# Mutating an antibody Fv against a Hahella DUF413 protein

The target is a DUF413 domain-containing protein from Hahella.

Target sequence: MNQKDFASSKVFYDNKNFPRGFARSGIFARKEAELIERNGFAYQELTNGNREPSTDAETRFVKVMNGEEPIQTEHEKVWLKYLKHIGTRRVAYTTGMAFAMSDMSDSTDLDTD

Starting Fv, with heavy (HC) and light (LC) chains each numbered sequentially: VH: QVQLVQSGAEVKKPGSSVKVSCKASGGTFSDINVSWVRQAPGQGLEYLGYIVGLLDLENYNEKFKGRVTITADKSTSTAYMELSSLRSEDTAVYYCARVTIVGTGFDLEIDVWGQGTMVTVSS VL: DVVMTQSPLSLPVTLGQPASISCRSSQSLLDDDGNNYLNWFQQRPGQSPRRLIYKASNRASGVPDRFSGSGSGTDFTLKISRVEAEDVGVYYCMQNFEDPTTFGQGTKLEIK

A model of the two together, with the target as the first chain:
């Protein structure tokens, strides 16, 4: 049985926040997009506690998500980049963009291309 | 393993400001991710805001109308909450609590809490 | 703001008996992926709060299995299958679906 860091049974998508996929978003480089597509389901499960880390890299990843270790690996960097993008949209809704959204009923995603 | 240790109790006059510190300890900790919550005597919990140093993100409860400022100092693993223009209604225990990122949509879960800092505002 | 309403606010319980606490939100906490952004906290007398349940039904690490959460959308329940003396305290529900984060009023659990 092959043992891989961040092995995933599914390709990762986020059609809500990235309707054109990660590579065509303008946010992720090609290598980053491939990494999150391949491993993003594992990142998600490790982050939400539905999966226990089973490798040193995965254990470190969980600690980084908790702010207990410095960011080092490309896995950690790409996932935090994803989370920052989503978090920035959420903050924009709560700090003032909510008024603009109430006036624009059809397509006002701040990070959509 | 990770502990949050807060600064000591304070007594303040109306109209002044208070700055409460929250220091993370236990293990290697390079970024500060905390929420601030208060509890008036005999009352429930009230959310003030958060800072996620890991993502350079911060947000505040609009109820405080810009009276609250949350900052972090990574070199000392310390977060700060400053509340200005104090009123007697601001008398409360102020807690910091660690934020963990959970879920697919940027979920900020509160798990580890500091011991609390009593702030008394007397007129 | 999302209003969180708990009932009962005071809950005297006989030791060893079950307890049930209800929490209702003024809007749905269910996202498009099926997650309910509802949490339960316990505050023992003189202590800081501690997390019991996240995403409506997931037990936090170190929480005894006699604690369970259920519900979806706007109606949520915390259950304690057999109340022990150490369970005395105030229980809060919290939503983290929409900013600002808001808490219920608290339910004070006491042993009769």
């Amino acid at each position: 049985m092959n043992q891989k860091d961040f092995a995933s049974s599914k390709v990762f998508y986020d059609n809500k926040n990235f309707p054109r996929g990660f590579a065509r978003s303008g946010i992720f480089a090609r290598k980053e997009a491939e990494l999150i597509e391949r491993n993003g389901f594992a990142y998600q499960e490790l982050t939400n506690g539905n999966r226990e880390p089973s490798t040193d890299a995965e254990t470190r990843f969980v600690k980084v998500m908790n702010g207990e270790e410095p960011i080092q690996t490309e896995h950690e960097k790409v996932w935090l980049k994803y989370l920052k993008h989503i978090g920035t949209r959420r903050v924009a809704y709560t700090t003032g963009m909510a008024f603009a959204m109430s006036d624009m009923s059809d397509s006002t995603d701040l990070d959509t291309d | 393993q990770v502990q949050l240790v807060q600064s000591g109790a304070e007594v303040k006059k109306p109209g002044s400001s208070v700055k409460v510190s929250c220091k993370a300890s236990g293990g290697t900790f390079s970024d500060i991710n905390v929420s601030w919550v208060r509890q008036a005597p005999g009352q429930g919990l009230e959310y003030l805001g958060y800072i996620v140093g890991l993502l350079d993100l911060e947000n505040y409860n609009e109820k405080f109308k810009g009276r609250v400022t949350i900052t972090a100092d990574k070199s000392t693993s310390t977060a700060y909450m400053e509340l200005s223009s104090l009123r007697s209604e601001d008398t409360a225990v102020y807690y910091c609590a660690r934020v963990t990122i959970v879920g697919t949509g940027f979920d900020l879960e509160i798990d580890v809490w500091g011991q609390g800092t009593m702030v008394t505002v007397s007129s | 703001d999302v209003v969180m309403t708990q009932s009962p606010l005071s809950l005297p319980v006989t030791l060893g008996q079950p307890a049930s606490i209800s929490c209702r939100s003024s809007q749905s906490l269910l996202d498009d992926d099926g997650n309910n952004y509802l949490n339960w906290f316990q505050q023992r007398p003189g202590q800081s709060p501690r997390r019991l349940i996240y995403k409506a039904s997931n037990r936090a690490s170190g929480v005894p299995d006699r604690f369970s959460g259920s519900g979806s959308g706007t109606d949520f329940t915390l259950k304690i299958s057999r109340v022990e003396a150490e369970d005395v305290g105030v229980y809060y529900c919290m939503q983290n679906f929409e900013d600002p984060t808001t808490f219920g009023q608290g339910t004070k659990l006491e042993i009769k």

All structures and outcomes here come from comparing computed predictions, and none is measured.

## HC loops facing target N48 and L80

The first mutant is HC V102H, in CDR-H3, where the valine rests against target N48. It is predicted to bind far less avidly than the parent sequence, meaning the best design so far, and is dropped. No reliable pose emerges, so contacts cannot explain the loss.

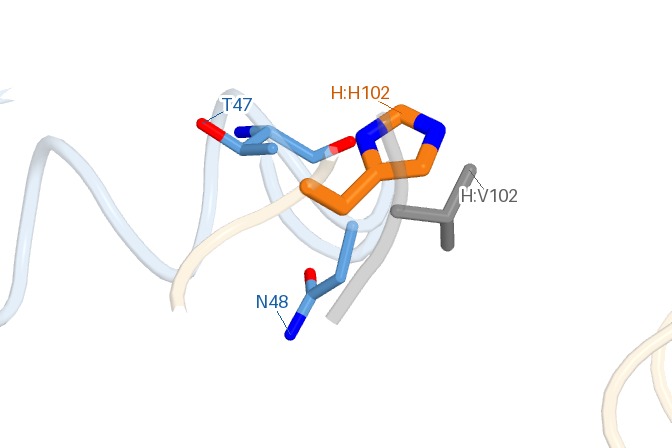
HC V102H is laid onto the parent's pose near target T47 and N48, with the old side chain gray, the new one orange and target residues blue. Each close-up shows one of several predicted models, with close polar atoms joined by dashes; the text goes by what most predictions agree on, which may be fewer bonds.

HC V102Y replaces the same valine with tyrosine. This leaves the Fv a much weaker predicted binder, and valine stays. The pose is again uncertain. Perhaps the loop, as it stands, cannot easily accommodate a ring here.

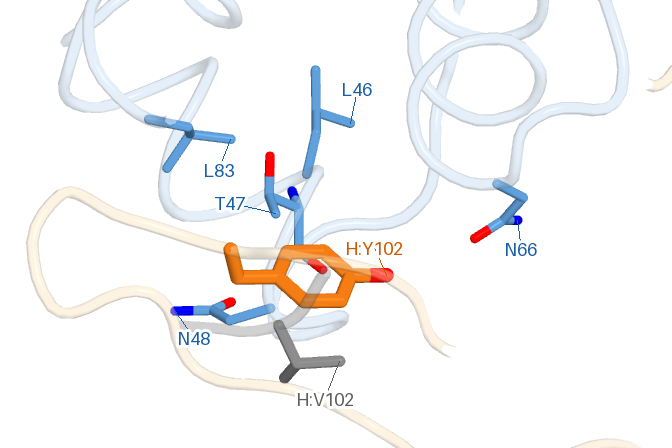
HC V102Y is laid onto the parent's pose near target T47, N48, N66 and L83.

HC L54V shortens a CDR-H2 leucine that contacts target M65, I71 and L80. The mutation is predicted to benefit binding and joins the parent sequence. Valine keeps only the L80 contact, but in CDR-H1, HC S30 and D31 gain backbone hydrogen bonds to target G67, and HC S30 also bonds to the backbone of target E69. The smaller residue may let that neighboring loop settle differently, although HC V2 loses target E68 and HC F29 loses target G67.

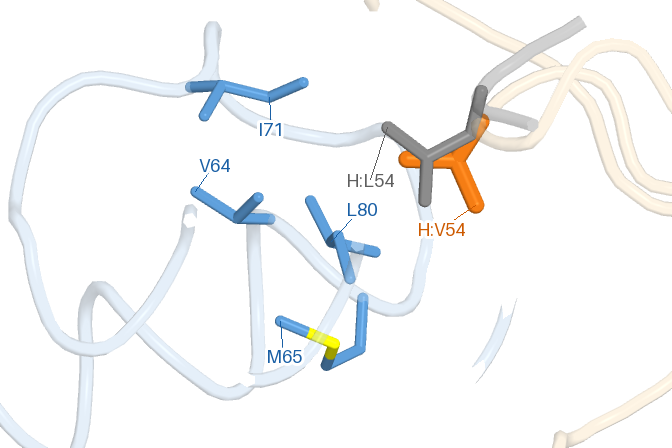
HC L54V is shown with target V64, M65, I71 and L80.

## CDR-H3 and CDR-L3 around target T47 and R90

HC T100R replaces a threonine that only grazes target T47. Predicted binding far surpasses that of the parent sequence, and the arginine is kept. It brushes target T47, N48, G49 and N66, while HC I101 loses its packing against T47. These light contacts do not explain so large a gain.

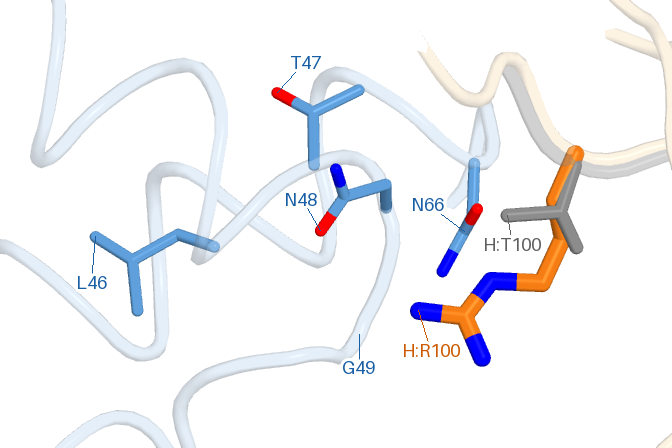
HC T100R is shown with target T47, N48, G49 and N66.

The next mutant combines HC T28Y, HC V102S and LC D99E. In the parent, HC T28 skims target E68, HC V102 meets target N48, and LC D99 forms a salt bridge with target R90 while touching T94. The modelled grip is looser than before, so none is retained. HC Y28 reaches target P70 and LC E99 keeps the bridge, but HC S102 hardly meets N48. Target R90 also loses a hydrogen bond with HC G105 and a salt bridge with HC D107, while gaining a bond with LC N96. The losses may outweigh the gains, but no single mutation can be blamed.

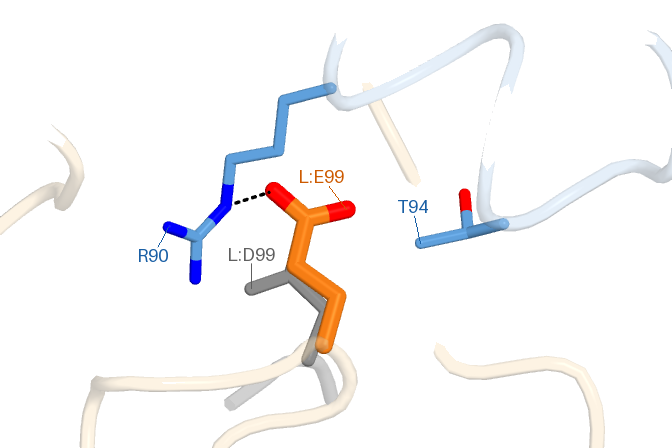
LC D99E is shown with target R90 and T94.

HC G103A adds a methyl group to a glycine in faint contact with target Q44 and N48. Predicted affinity declines sharply, and the parent sequence stands. Without a dependable pose, one can only suggest that the loop in this sequence relies on glycine's flexibility or small size.

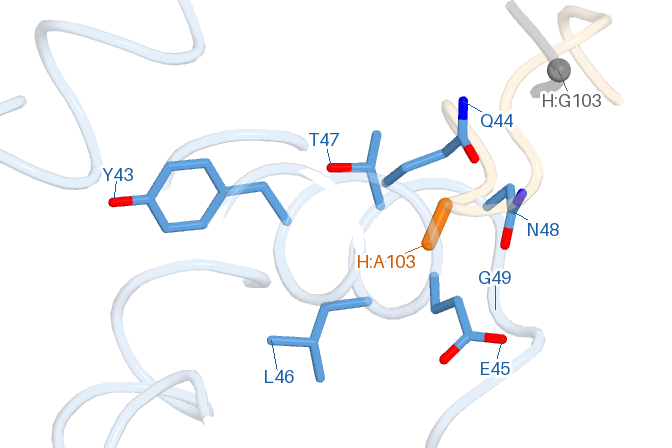
HC G103A is laid onto the parent's pose beside target Y43 through G49.

HC F106V removes a ring lying against target I86, G87 and R90. This mutant is expected to bind less avidly than the parent sequence and is set aside. Valine keeps the backbone hydrogen bond to R90 and touches L83, I86 and G87, while HC I101 regains target T47. Packing against R90 disappears, which suggests that the ring's reach toward that arginine matters.

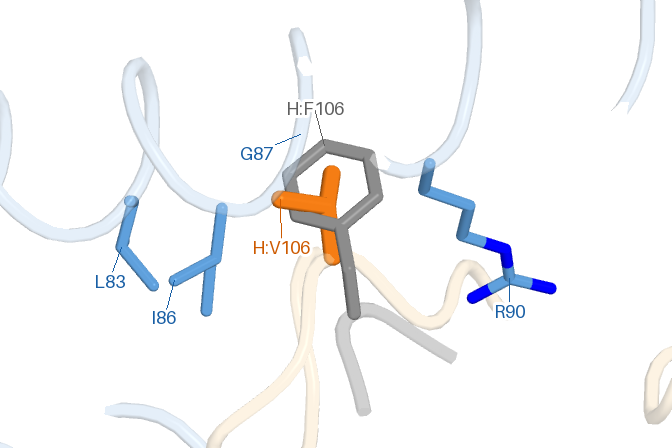
HC F106V is shown with target L83, I86, G87 and R90.

HC V102H, G103A and D107R come together next. The valine contacts target N48, the glycine grazes Q44 and N48, and the aspartate pairs with R90. The trio leaves the Fv a far stronger predicted binder, and all three enter the parent sequence.

HC H102 still rests on target N48, while HC A103 nestles against target T47 and W79 and makes a backbone hydrogen bond to N48. HC T104 gains a hydrogen bond to target Q44, and HC I101 and S30 pick up target T47 and P70, respectively. HC R107, however, puts a positive charge near target R90, which is normally unfavorable. Two of these mutations are each very harmful alone, so the combination probably seats the loop differently. The share due to each is unknown.

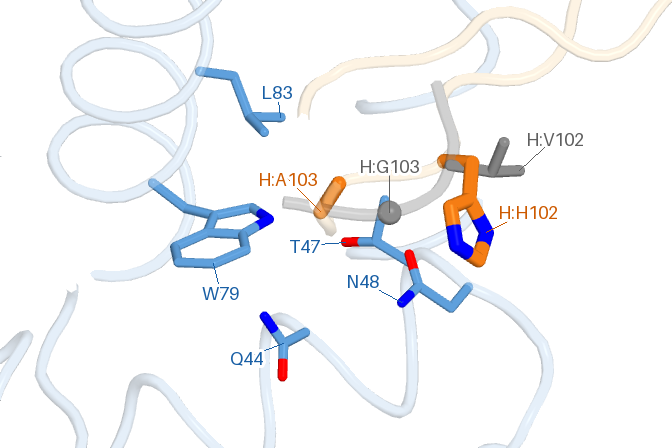
HC G103A and V102H are shown with target Q44, T47, N48 and W79, with the old binder laid onto the new pose.

## The helical surface around target L83 and Q44

HC L55D changes a CDR-H2 leucine that lies against target L80, L83 and K84, with a backbone hydrogen bond to K84. It is predicted to be highly detrimental to binding and is discarded. The model offers no trustworthy pose, but a charged group would plausibly be costly to bury against two leucines, even with a lysine nearby.

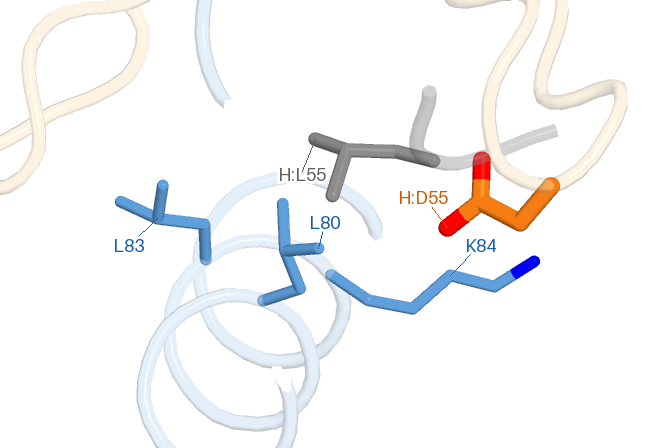
HC L55D is laid onto the parent's pose near target L80, L83 and K84.

Another mutant carries HC I101H, HC T104S and LC F97Q. The isoleucine contacts target T47 and L83, the threonine hydrogen bonds to Q44 and N48, and the phenylalanine has a backbone bond to R90. Computed binding trails far behind that of the parent sequence, which is retained. LC Q97 preserves its backbone bond, but HC H101 only skims target T47 and N48, and HC S104 scarcely reaches target Q44. Lost packing and hydrogen bonding in CDR-H3 may both contribute.

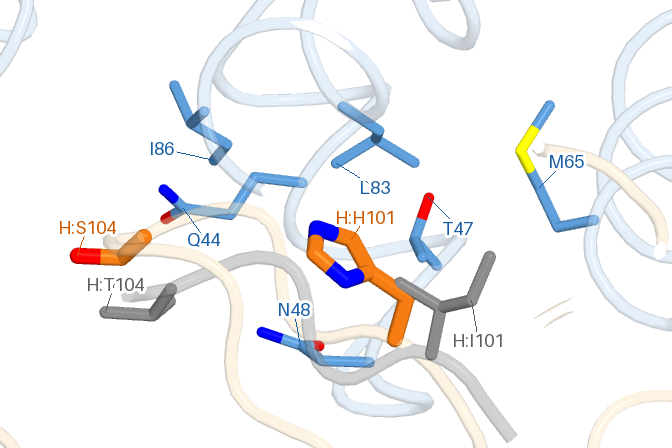
HC I101H and T104S are shown with target Q44, T47, N48 and L83.

HC N33S, A103V and R107W alter an asparagine bonded to the backbone of target M65, the alanine against T47 and W79, and the arginine near R90. The predicted grip loosens, and none carries forward. HC V103 touches more of the target, adding Q44 and L83, and HC W107 removes the like charge. Yet HC S33 has no steady contact, and HC S30, I101 and T104 lose their holds on target P70, T47 and Q44. Extra bulk may displace neighbors, though the three effects cannot be separated.

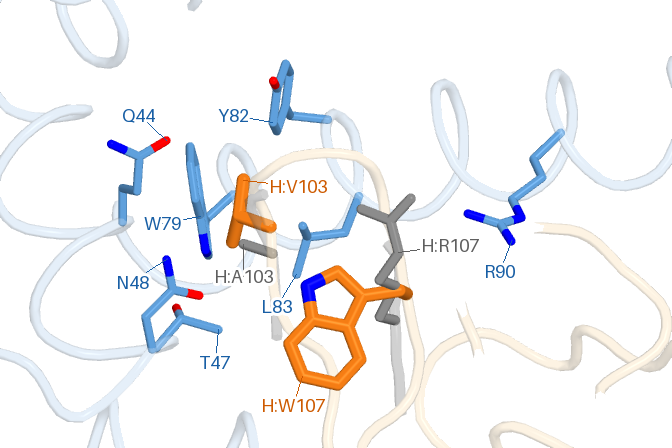
HC A103V and R107W are shown with target Q44, T47, W79, L83 and R90.

## Target M65 through P70

HC N33H changes only the CDR-H1 asparagine bonded to target M65. Predicted affinity holds steady, and asparagine stays. Histidine preserves that hydrogen bond, which may be why it is tolerated. It also meets target N66, while HC V54 reaches target I71 and HC R98 bonds to the N66 backbone, all without evident benefit.

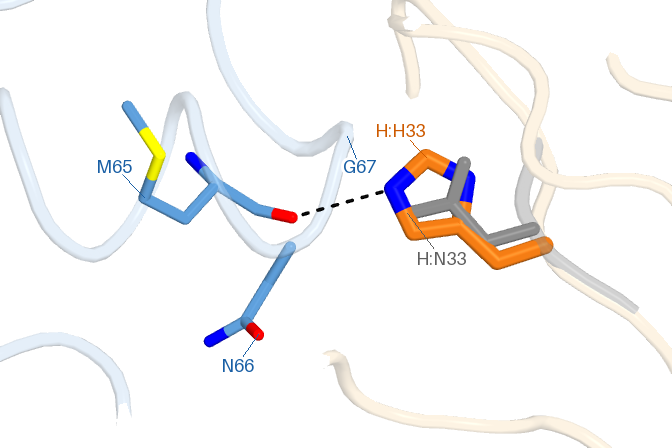
HC N33H is shown with target M65, N66 and G67.

HC S30R replaces a serine that bonds to the backbones of target G67 and E69 and touches P70. The mutant is expected to bind about as avidly as the parent sequence and is not adopted. Arginine loses the E69 bond but keeps the P70 contact and the G67 bond, probably because a bond between backbones needs no particular side chain.

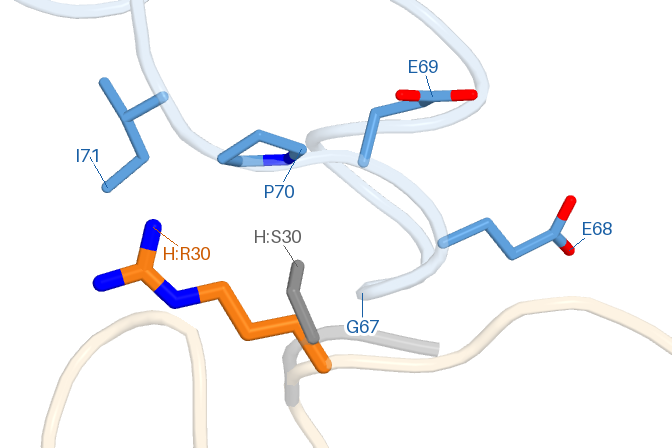
HC S30R is shown with target G67 through I71.

HC R98F removes a salt bridge between the base of CDR-H3 and target E68. It leaves the Fv an about equally good predicted binder, and arginine remains. Phenylalanine leans on target N66 instead. Either this compensates, or the bridge contributes little.

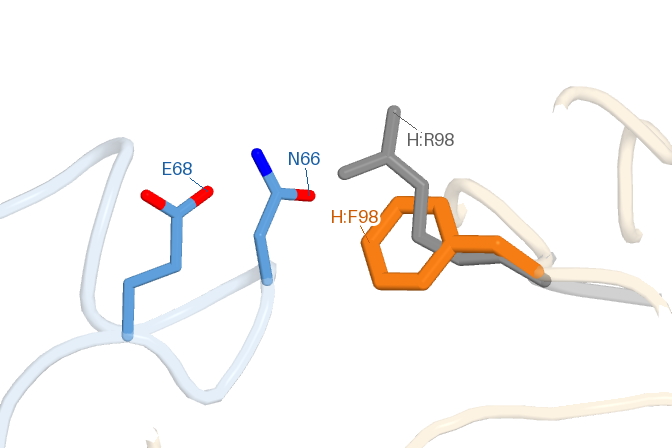
HC R98F is shown with target N66 and E68.

## CDR-L3 beside target R90 and T94

LC D99E, now alone, lengthens the aspartate that pairs with target R90 and touches T94. It is predicted to be roughly neutral for binding, so the parent sequence is unchanged. Glutamate keeps the T94 contact without the salt bridge, suggesting that this charge pair is dispensable.

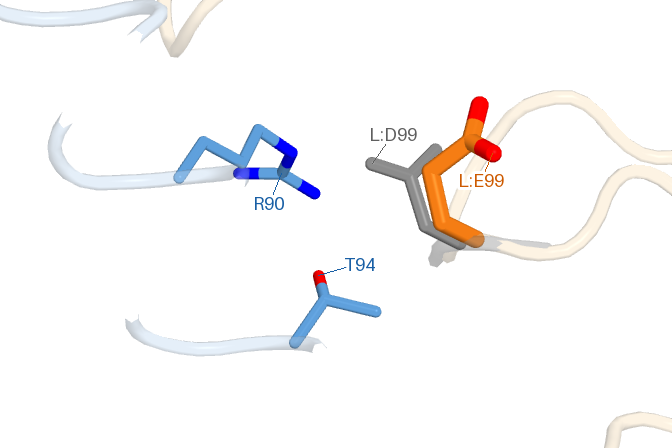
LC D99E is shown beside target R90 and T94.

## The whole interface

The best design carries HC L54V, T100R, V102H, G103A and D107R. It is predicted to bind far better than the start, with a confidently modelled interface.

Final sequence: VH: QVQLVQSGAEVKKPGSSVKVSCKASGGTFSDINVSWVRQAPGQGLEYLGYIVGVLDLENYNEKFKGRVTITADKSTSTAYMELSSLRSEDTAVYYCARVRIHATGFRLEIDVWGQGTMVTVSS VL: DVVMTQSPLSLPVTLGQPASISCRSSQSLLDDDGNNYLNWFQQRPGQSPRRLIYKASNRASGVPDRFSGSGSGTDFTLKISRVEAEDVGVYYCMQNFEDPTTFGQGTKLEIK

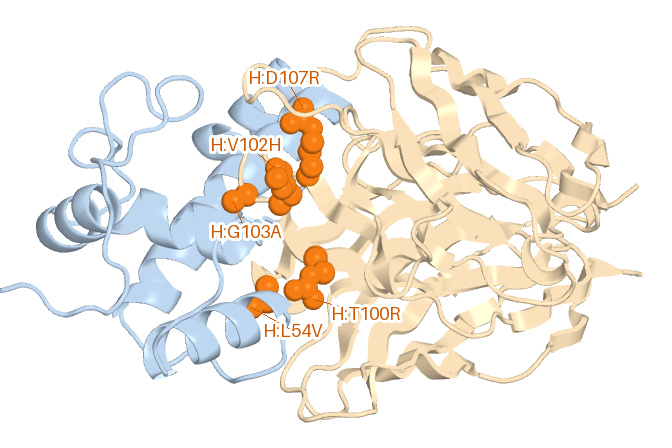
The final complex shows the target in pale blue, the binder in pale orange and side chains that differ from the start as orange spheres.

The predictions favor hydrophobic packing along the target helix from W79 to R90, with leucine at HC 55, phenylalanine at HC 106 and probably isoleucine at HC 101. They prefer valine to leucine at HC 54 and, for unclear reasons, arginine to threonine at HC 100. Hydrogen bonds surround this core, from HC S30, D31 and N33 to the target backbone between M65 and E69, and from HC T104 to target Q44 and N48. HC 30 tolerates arginine and HC 33 histidine, while the salt bridges at HC 98 and LC 99 each appear optional.

The predictions argue against aspartate at HC 55, valine at HC 106, and a lone change to histidine or tyrosine at HC 102 or to alanine at HC 103. They favor HC H102 and A103 as a set with HC R107, so these CDR-H3 positions are best judged together.